User: What surface of NHP2-like protein 1 does this antibody Fv cover?

Target: MSEVEVNPKAYPLADAQLTKTLLDLVQQSCNYKQLRKGANEATKTLNRGIAEFIVMAADAEPLEIILHLPLLCEDKNVPYVFVRSKQALGRACGVSRPVIACSITIKEGSQLKPQIQSVQQAIERLLV

Starting design: VH: QVQLQESGPGLVKPSETLSLTCTVSGFDIDWYDLHWVRQAPGKGLEWLGVIIVSGRTYYNTPFTSRLTISVDTSKNQFSLKLSSVTAADTAVYYCARDKSWSLDHWGQGTLVTVSS VL: EIVLTQSPDFQSVTPKEKVTITCRASQSVKNQLHWYQQKPDQSPKLLIKHISTLQSGIPSRFSGSGSGTDFTLTINSLEAEDAATYYCQQASKNTMTFGQGTKLEIK

Backbone model:
């Protein structure tokens, strides 16, 4: 028995514990209207300067369709991270379909700000 | 390979709490959504609930006040607790793994009888 | 809540016949409609996922079709081992529902 191999280009990859925290925050962000779903929507938030951080799925098929996002995040100085499962990300986004990327967006006065900042710091530690 | 196995008491008294454990092997439960489904004798399948990768739970509406699903990642197990049982809760209980919104692997099932 | 209604509830069939089972959803389930087979005293087994994709190891005589709210499971040439109860299942939200089941028996 072996675990499914994760594409090494899906860097950085959240461990199990960070994944639980990320997915819960994604779901809360959706409830607070601070979430944009999809690779195209994530790209738009980065270009518009409204992204707090980006979450991607390592099992996107093919992964190459979202690999512009890490580069754009680096250009815009936005934290980014991969989780293992597009199904898990889709559920967190409140849909019953896979989601391969999403963006948590800036909102003035958000009650989620402390949690977002904590996650941003955790992601930044992964990004050396 | 992928295996799920239910365990727990086969007999539960009315008004008490039904408690079952599903032990899995061949995969790490931290990465999959995990379900409980039951089947009363001679009846169809009834979905009870799920615990998803984030740790959140979603329950079938009739069970929201009585059902708790939890996971113990260190033991590769997840569990079901159903409180205040009656004879209507007599059923075979299955645990199952979710892959792509379908239940691709099921346990063998365990019969739980609610009787005085 | 999304209700899945199967038809028929029961069918007595002869080997080598073509068998059709339908599943109707009370609202659109998109492509999240799956089929299971349950033989007596056994756990359910996933047959078909996402309307029409056969699960690994399932014979090609099984097929699925449909869209939106109306779905069909077809067994093109029934074999005796196909005597079982068949369930459709939807997962269009964070929850699941099963149809009431269709029992096939051999004449």
């Amino acid at each position: 028995m072996s675990e499914v191999e994760v594409n090494p280009k899906a860097y950085p990859l959240a461990d199990a514990q960070l994944t639980k925290t990320l997915l819960d925050l994604v779901q809360q962000s959706c409830n607070y209207k601070q979430l944009r779903k999809g690779a195209n929507e994530a790209t738009k938030t980065l270009n518009r300067g409204i992204a707090e951080f980006i979450v991607m799925a390592a099992d996107a098929e093919p992964l190459e369709i979202i690999l512009h996002l890490p580069l754009l995040c680096e250009d815009k100085n936005v934290p980014y991270v991969f989780v293992r499962s597009k199904q898990a990300l889709g559920r967190a986004c409140g849909v019953s379909r896979p989601v391969i990327a999403c963006s948590i967006t800036i909102k003035e006065g958000s009650q989620l700000k402390p949690q977002i900042q904590s996650v941003q710091q955790a992601i930044e530690r992964l990004l050396v | 390979q992928v295996q799920l196995q239910e365990s727990g008491p086969g007999l539960v008294k009315p008004s008490e709490t039904l408690s079952l454990t599903c032990t899995v092997s061949g995969f790490d439960i931290d990465w999959y959504d995990l379900h409980w489904v039951r089947q009363a004798p001679g009846k169809g399948l009834e979905w009870l609930g799920v615990i998803i990768v984030s740790g959140r739970t979603y329950y079938n509406t009739p069970f929201t006040s009585r059902l708790t699903i939890s996971v113990d990642t260190s033991k590769n197990q997840f569990s079901l607790k159903l409180s205040s049982v009656t004879a209507a809760d007599t059923a075979v209980y299955y645990c199952a793994r979710d892959k792509s919104w379908s239940l691709d692997h099921w346990g063998q099932g365990t019969l739980v009888t609610v009787s005085s | 809540e999304i209700v899945l209604t199967q038809s028929p509830d029961f069918q007595s069939v002869t080997p080598k016949e073509k068998v059709t089972i339908t599943c109707r959803a009370s609202q659109s389930v998109k492509n999240q409609l799956h089929w299971y087979q349950q033989k007596p005293d056994q756990s359910p087994k996933l047959l078909i996922k996402h309307i029409s994709t056969l699960q690994s190891g399932i014979p090609s005589r099984f097929s699925g079709s449909g869209s939106g709210t109306d779905f069909t499971l077809t067994i093109n040439s029934l074999e005796a081992e196909d005597a079982a109860t068949y369930y459709c299942q939807q997962a269009s939200k964070n929850t699941m529902t099963f149809g009431q089941g269709t029992k096939l028996e051999i004449k």

Reply: It covers two helical stretches of the target, A16 to Q28 and Q87 to R91, plus nearby loops, including G94 to P98 and the N-terminus. All complexes here are modeled, so every binding outcome is a prediction, not a measurement. Numbering is sequential along each chain, and antibody residues are marked heavy-chain or light-chain.

User: What does heavy-chain D28S do? The aspartate sits near target E3.

Reply: This design scores above the start and becomes the current lead. Serine only grazes target M1 and E3, so the gain probably comes from removing repulsion between negative charges.

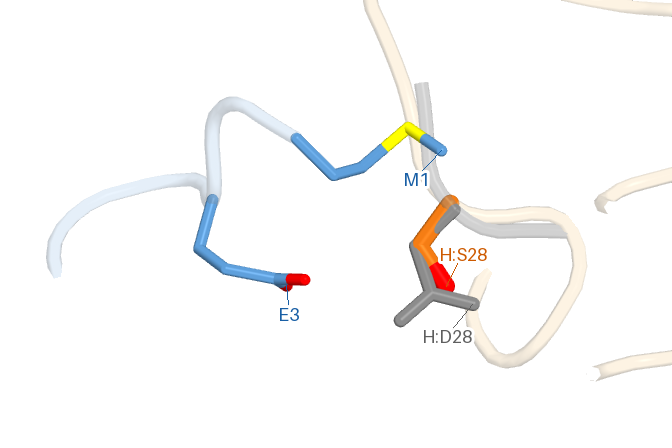
Heavy-chain D28S is shown near target M1 and E3, with the old side chain gray, the new orange and target residues blue. The close-ups each come from a single predicted structure, whose polar contacts are dashed; some don't hold up in repeat predictions, and the text doesn't count them.

User: And light-chain N94G, where asparagine hydrogen-bonds to target R91?

Reply: It ranks far worse than the current lead, and no reliable binding arrangement emerges. Glycine cannot supply a side-chain hydrogen bond and may also loosen the loop.

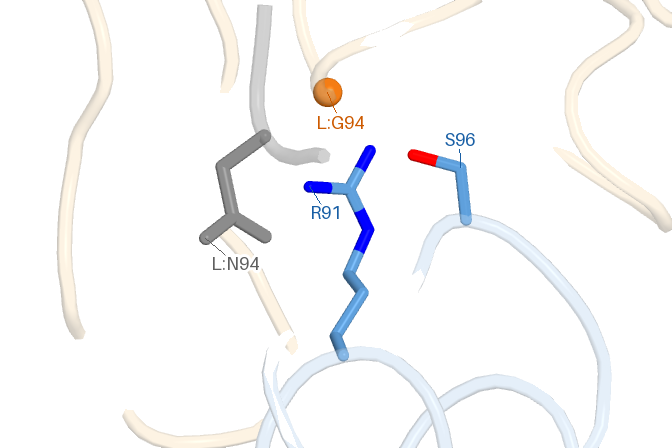
Light-chain N94G appears with target R91 and S96.

User: What about heavy-chain S28R and S100D with light-chain S92I and N94L?

Reply: Beforehand, heavy-chain S28 grazes target M1 and E3, heavy-chain S100 makes a backbone hydrogen bond to target Q87, light-chain S92 brushes target S96, and light-chain N94 bonds to target R91. The combination scores far below the current lead.

The Q87 bond survives and backbone bonds to target S96 appear, but packing against target A16 and a bond to target K20 disappear. Leucine rests against R91 without hydrogen bonding, a plausible cost, though no change can be singled out.

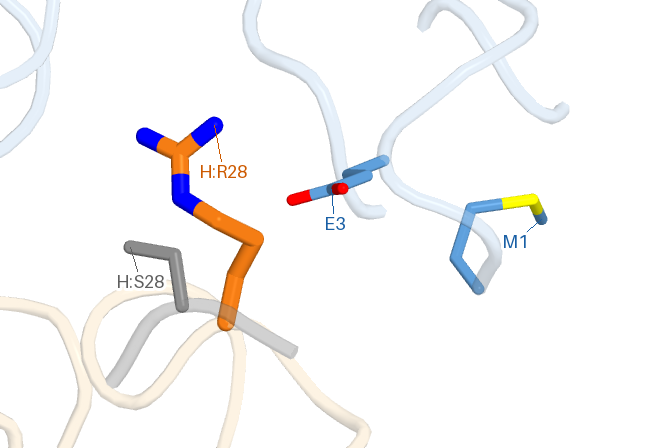
Heavy-chain S28R is drawn beside target M1 and E3.

User: How do heavy-chain W31Y and W101F fare together? The first tryptophan lies against target A16, T19 and R84, the second against Q87, R91 and S96 through P98.

Reply: The pair is predicted to bind far worse, and its placement is uncertain. Smaller rings may cover these patches poorly, but either change could be responsible.

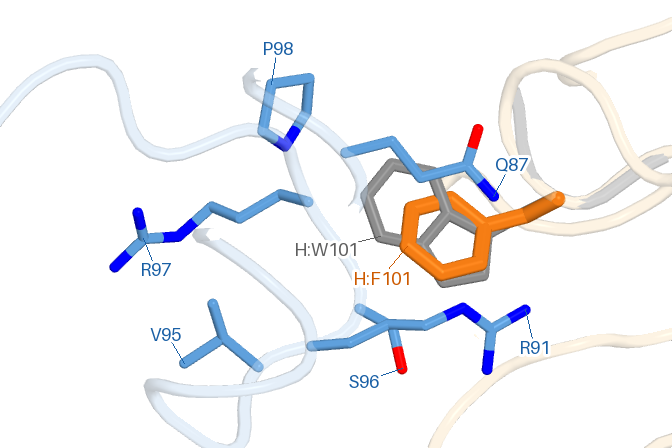
Heavy-chain W101F is overlaid on the earlier pose, beside target Q87, R91 and V95 through P98.

User: And heavy-chain S100D with light-chain K93L? The old residues make backbone hydrogen bonds to target Q87 and S96, respectively.

Reply: This design ranks better, so both changes enter the current lead. Aspartate keeps the Q87 bond, while leucine forms a backbone bond to target R91 and nestles against R91, G94 and V95. Heavy-chain D33 loses its packing against R91. Trading a positive side chain for a nonpolar one beside arginine plausibly helps, although neither change is tested alone.

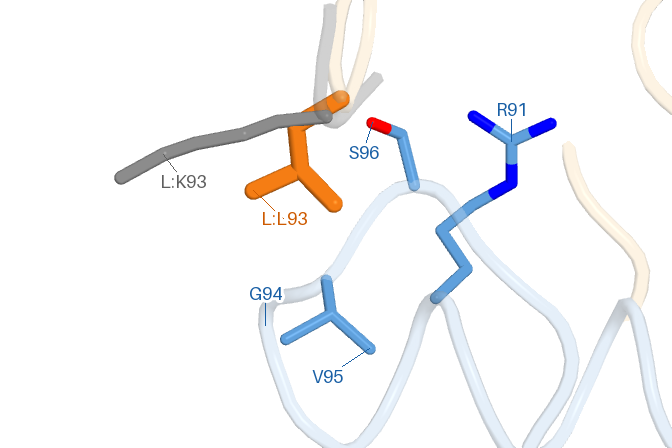
Light-chain K93L is shown among target R91, G94, V95 and S96.

User: Heavy-chain D30 rests against target A16. What happens with D30S?

Reply: It scores about level, and the current lead stays. Serine only skims A16, and heavy-chain V53 loses its backbone bond to target K20, suggesting neither contact is decisive.

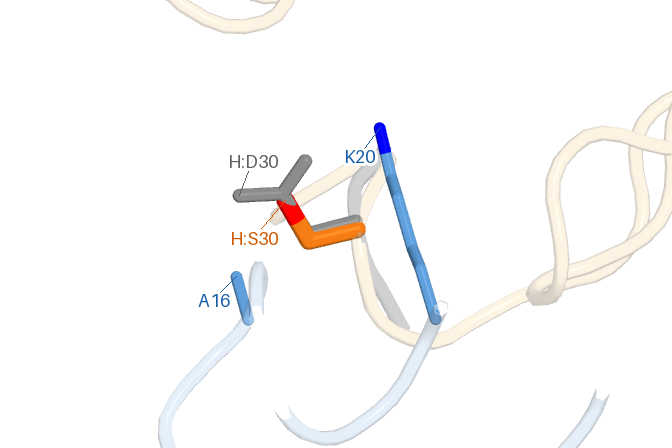
Heavy-chain D30S appears near target A16 and K20.

User: What about light-chain T95S, whose threonine has no lasting target contact?

Reply: The ranking is essentially unchanged, and the change is not kept. Serine makes no lasting contact either, so the missing methyl group probably matters little.

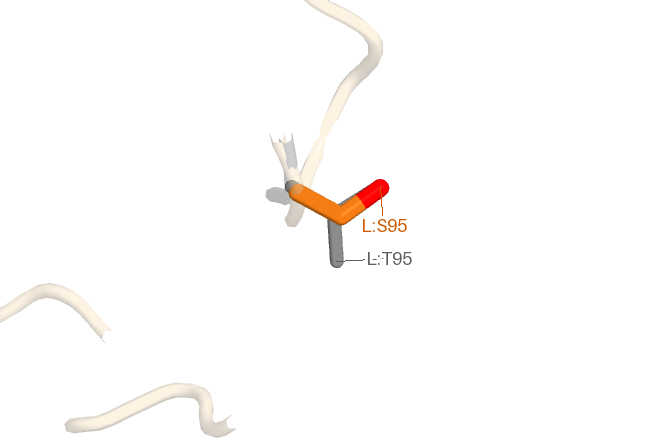
Light-chain T95S is shown with no target residue close enough to draw.

User: And light-chain Q55E? That glutamine also lacks a consistent target contact.

Reply: It is predicted to bind about as well as the current lead, which stays. Glutamate finds no partner, and its charge is probably too distant to matter.

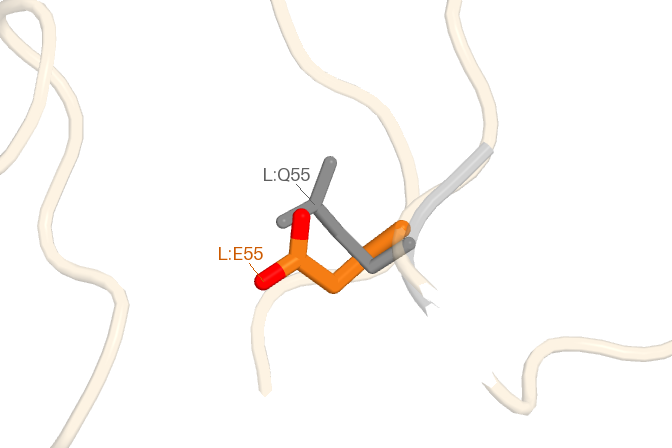
Light-chain Q55E appears with no target residue in drawing range.

User: Heavy-chain D98 hydrogen-bonds to target Q87 and forms a salt bridge with target R91. How does D98S do?

Reply: By the score it is far inferior, with no dependable pose. Serine is shorter and neutral, so losing the charge pairing with R91 is the likely cause.

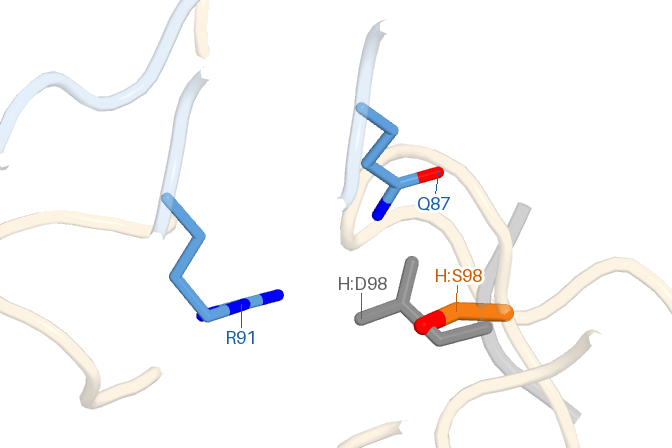
Heavy-chain D98S is superimposed on the earlier pose beside target Q87 and R91.

User: What about heavy-chain I52L with light-chain K30E, S92D and T95S? The isoleucine leans on target R91, the serine brushes target S96, and the other two lack persistent contacts.

Reply: This design is superior by the score, and all four changes join the current lead. Each new residue has much the same contacts as its predecessor, while heavy-chain W101 regains packing against R91. Added negative charge may suit this arginine-rich surface, but the contacts do not clearly explain the gain.

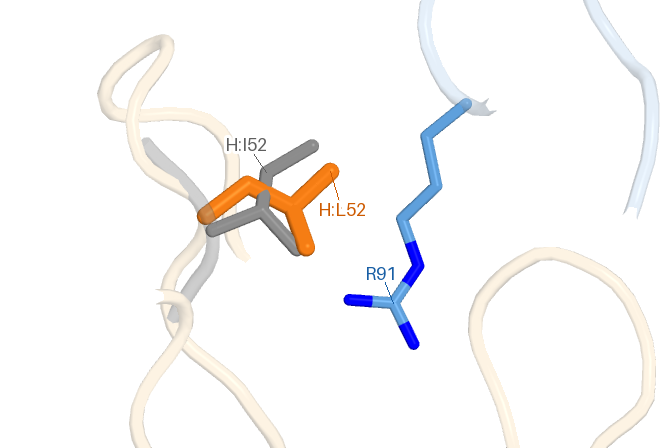
Heavy-chain I52L is drawn with target R91.

User: And heavy-chain G26N with W101N? The glycine skims target S2 and E3, while the tryptophan spans target Q87, R91 and S96 through P98.

Reply: Together they rank far worse, leaving the binding geometry unresolved. Asparagine probably cannot replace the broad aromatic surface, though losing glycine's flexibility could contribute too.

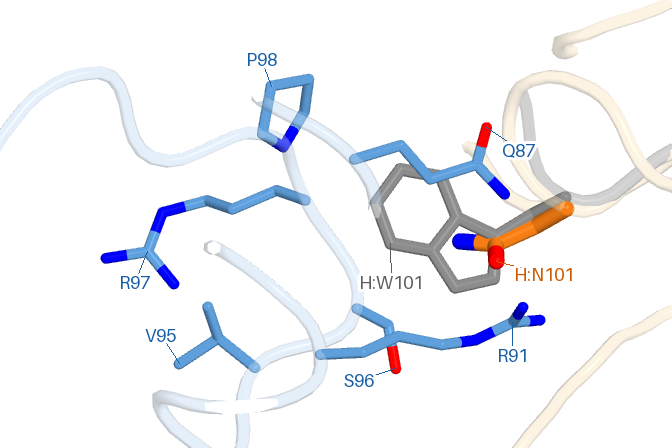
Heavy-chain W101N is placed on the earlier pose near target Q87, R91 and V95 through P98.

User: How about heavy-chain S28D, D98E and S102T with light-chain S52K?

Reply: In the current lead, heavy-chain S28 grazes target E3, heavy-chain D98 engages target Q87 and R91, and the other two have no regular partner. The design scores far below it and cannot be placed reliably. Glutamate keeps the charge but may be too long, and the restored aspartate may repel E3; the effects cannot be separated.

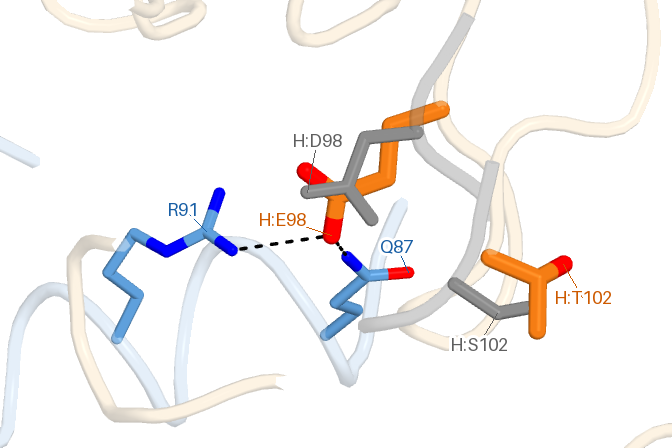
Heavy-chain D98E and S102T are shown with target Q87 and R91.

User: What does heavy-chain D98Y do, replacing that same partner of target Q87 and R91?

Reply: Predicted binding is far worse, with no trustworthy pose. Tyrosine adds bulk and, like serine, cannot form the salt bridge. All three replacements fit a preference for a short, acidic side chain.

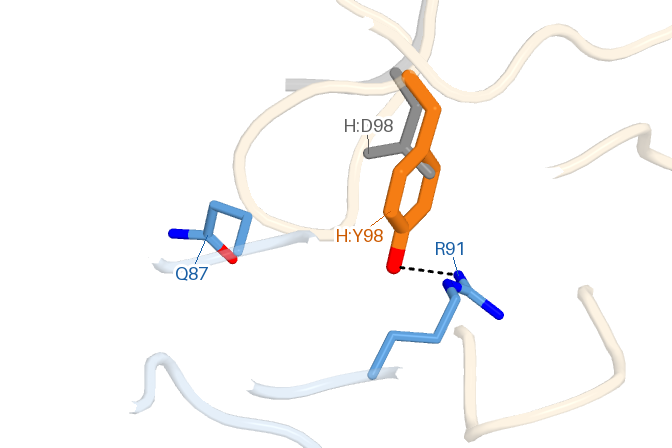
Heavy-chain D98Y is overlaid on the earlier pose with target Q87 and R91.

User: And heavy-chain S54D, where serine sits against target L23?

Reply: It ranks far worse than the current lead. Aspartate only brushes target K20, L23 and Q27. Heavy-chain V53 loses its K20 bond and its packing against target A88, and heavy-chain Y58 loses its hydrogen bond to Q27. A charge beside nonpolar L23 is probably costly and may displace the loop.

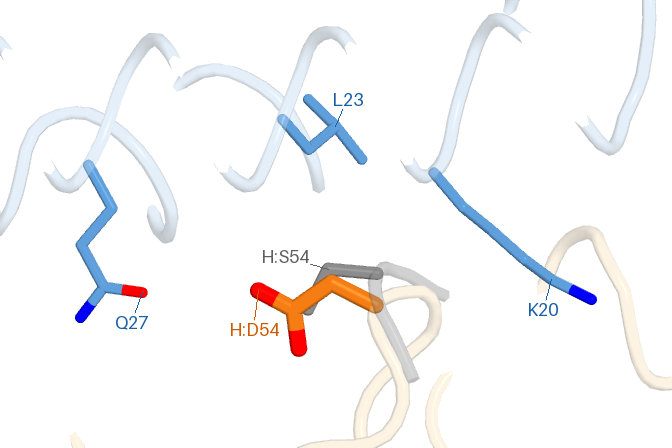
Heavy-chain S54D appears beside target K20, L23 and Q27.

User: Which design comes out best overall?

Reply: The one carrying heavy-chain D28S, I52L and S100D with light-chain K30E, S92D, K93L and T95S. It ranks far better than the start, with a confidently predicted interface.

Final design: VH: QVQLQESGPGLVKPSETLSLTCTVSGFSIDWYDLHWVRQAPGKGLEWLGVILVSGRTYYNTPFTSRLTISVDTSKNQFSLKLSSVTAADTAVYYCARDKDWSLDHWGQGTLVTVSS VL: EIVLTQSPDFQSVTPKEKVTITCRASQSVENQLHWYQQKPDQSPKLLIKHISTLQSGIPSRFSGSGSGTDFTLTINSLEAEDAATYYCQQADLNSMTFGQGTKLEIK

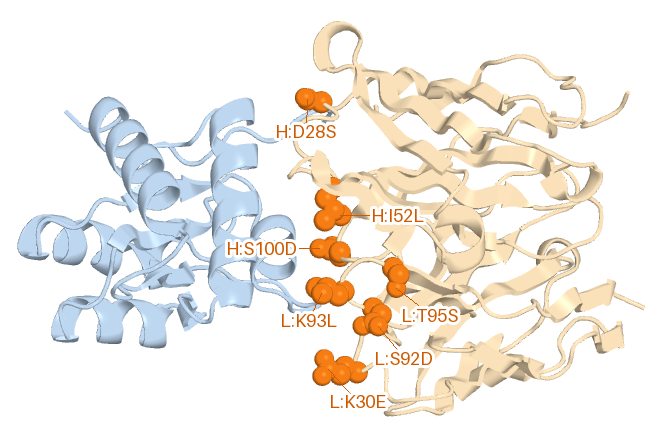
The final complex shows the target in pale blue and the binder in pale orange, with side chains that differ from the start as orange spheres.

User: What does this target want from a binder?

Reply: The predictions favor surrounding target R91 with short acids, heavy-chain D33 and D98, and nonpolar packing from heavy-chain L52 and W101. Light-chain L93 adds backbone bonds and covers target G94 and V95, while light-chain Q32 hydrogen-bonds to target S96.

Along the other helix, they favor a broad aromatic, heavy-chain W31, over target A16 and T19, and small, uncharged heavy-chain V53 and S54 against target L23. Heavy-chain R56 and Y58 hydrogen-bond to target Q27, with the arginine also pairing with target D24.

They disfavor replacing heavy-chain D98, shrinking both interface tryptophans, swapping light-chain N94 for glycine, and placing aspartate beside target E3 or L23.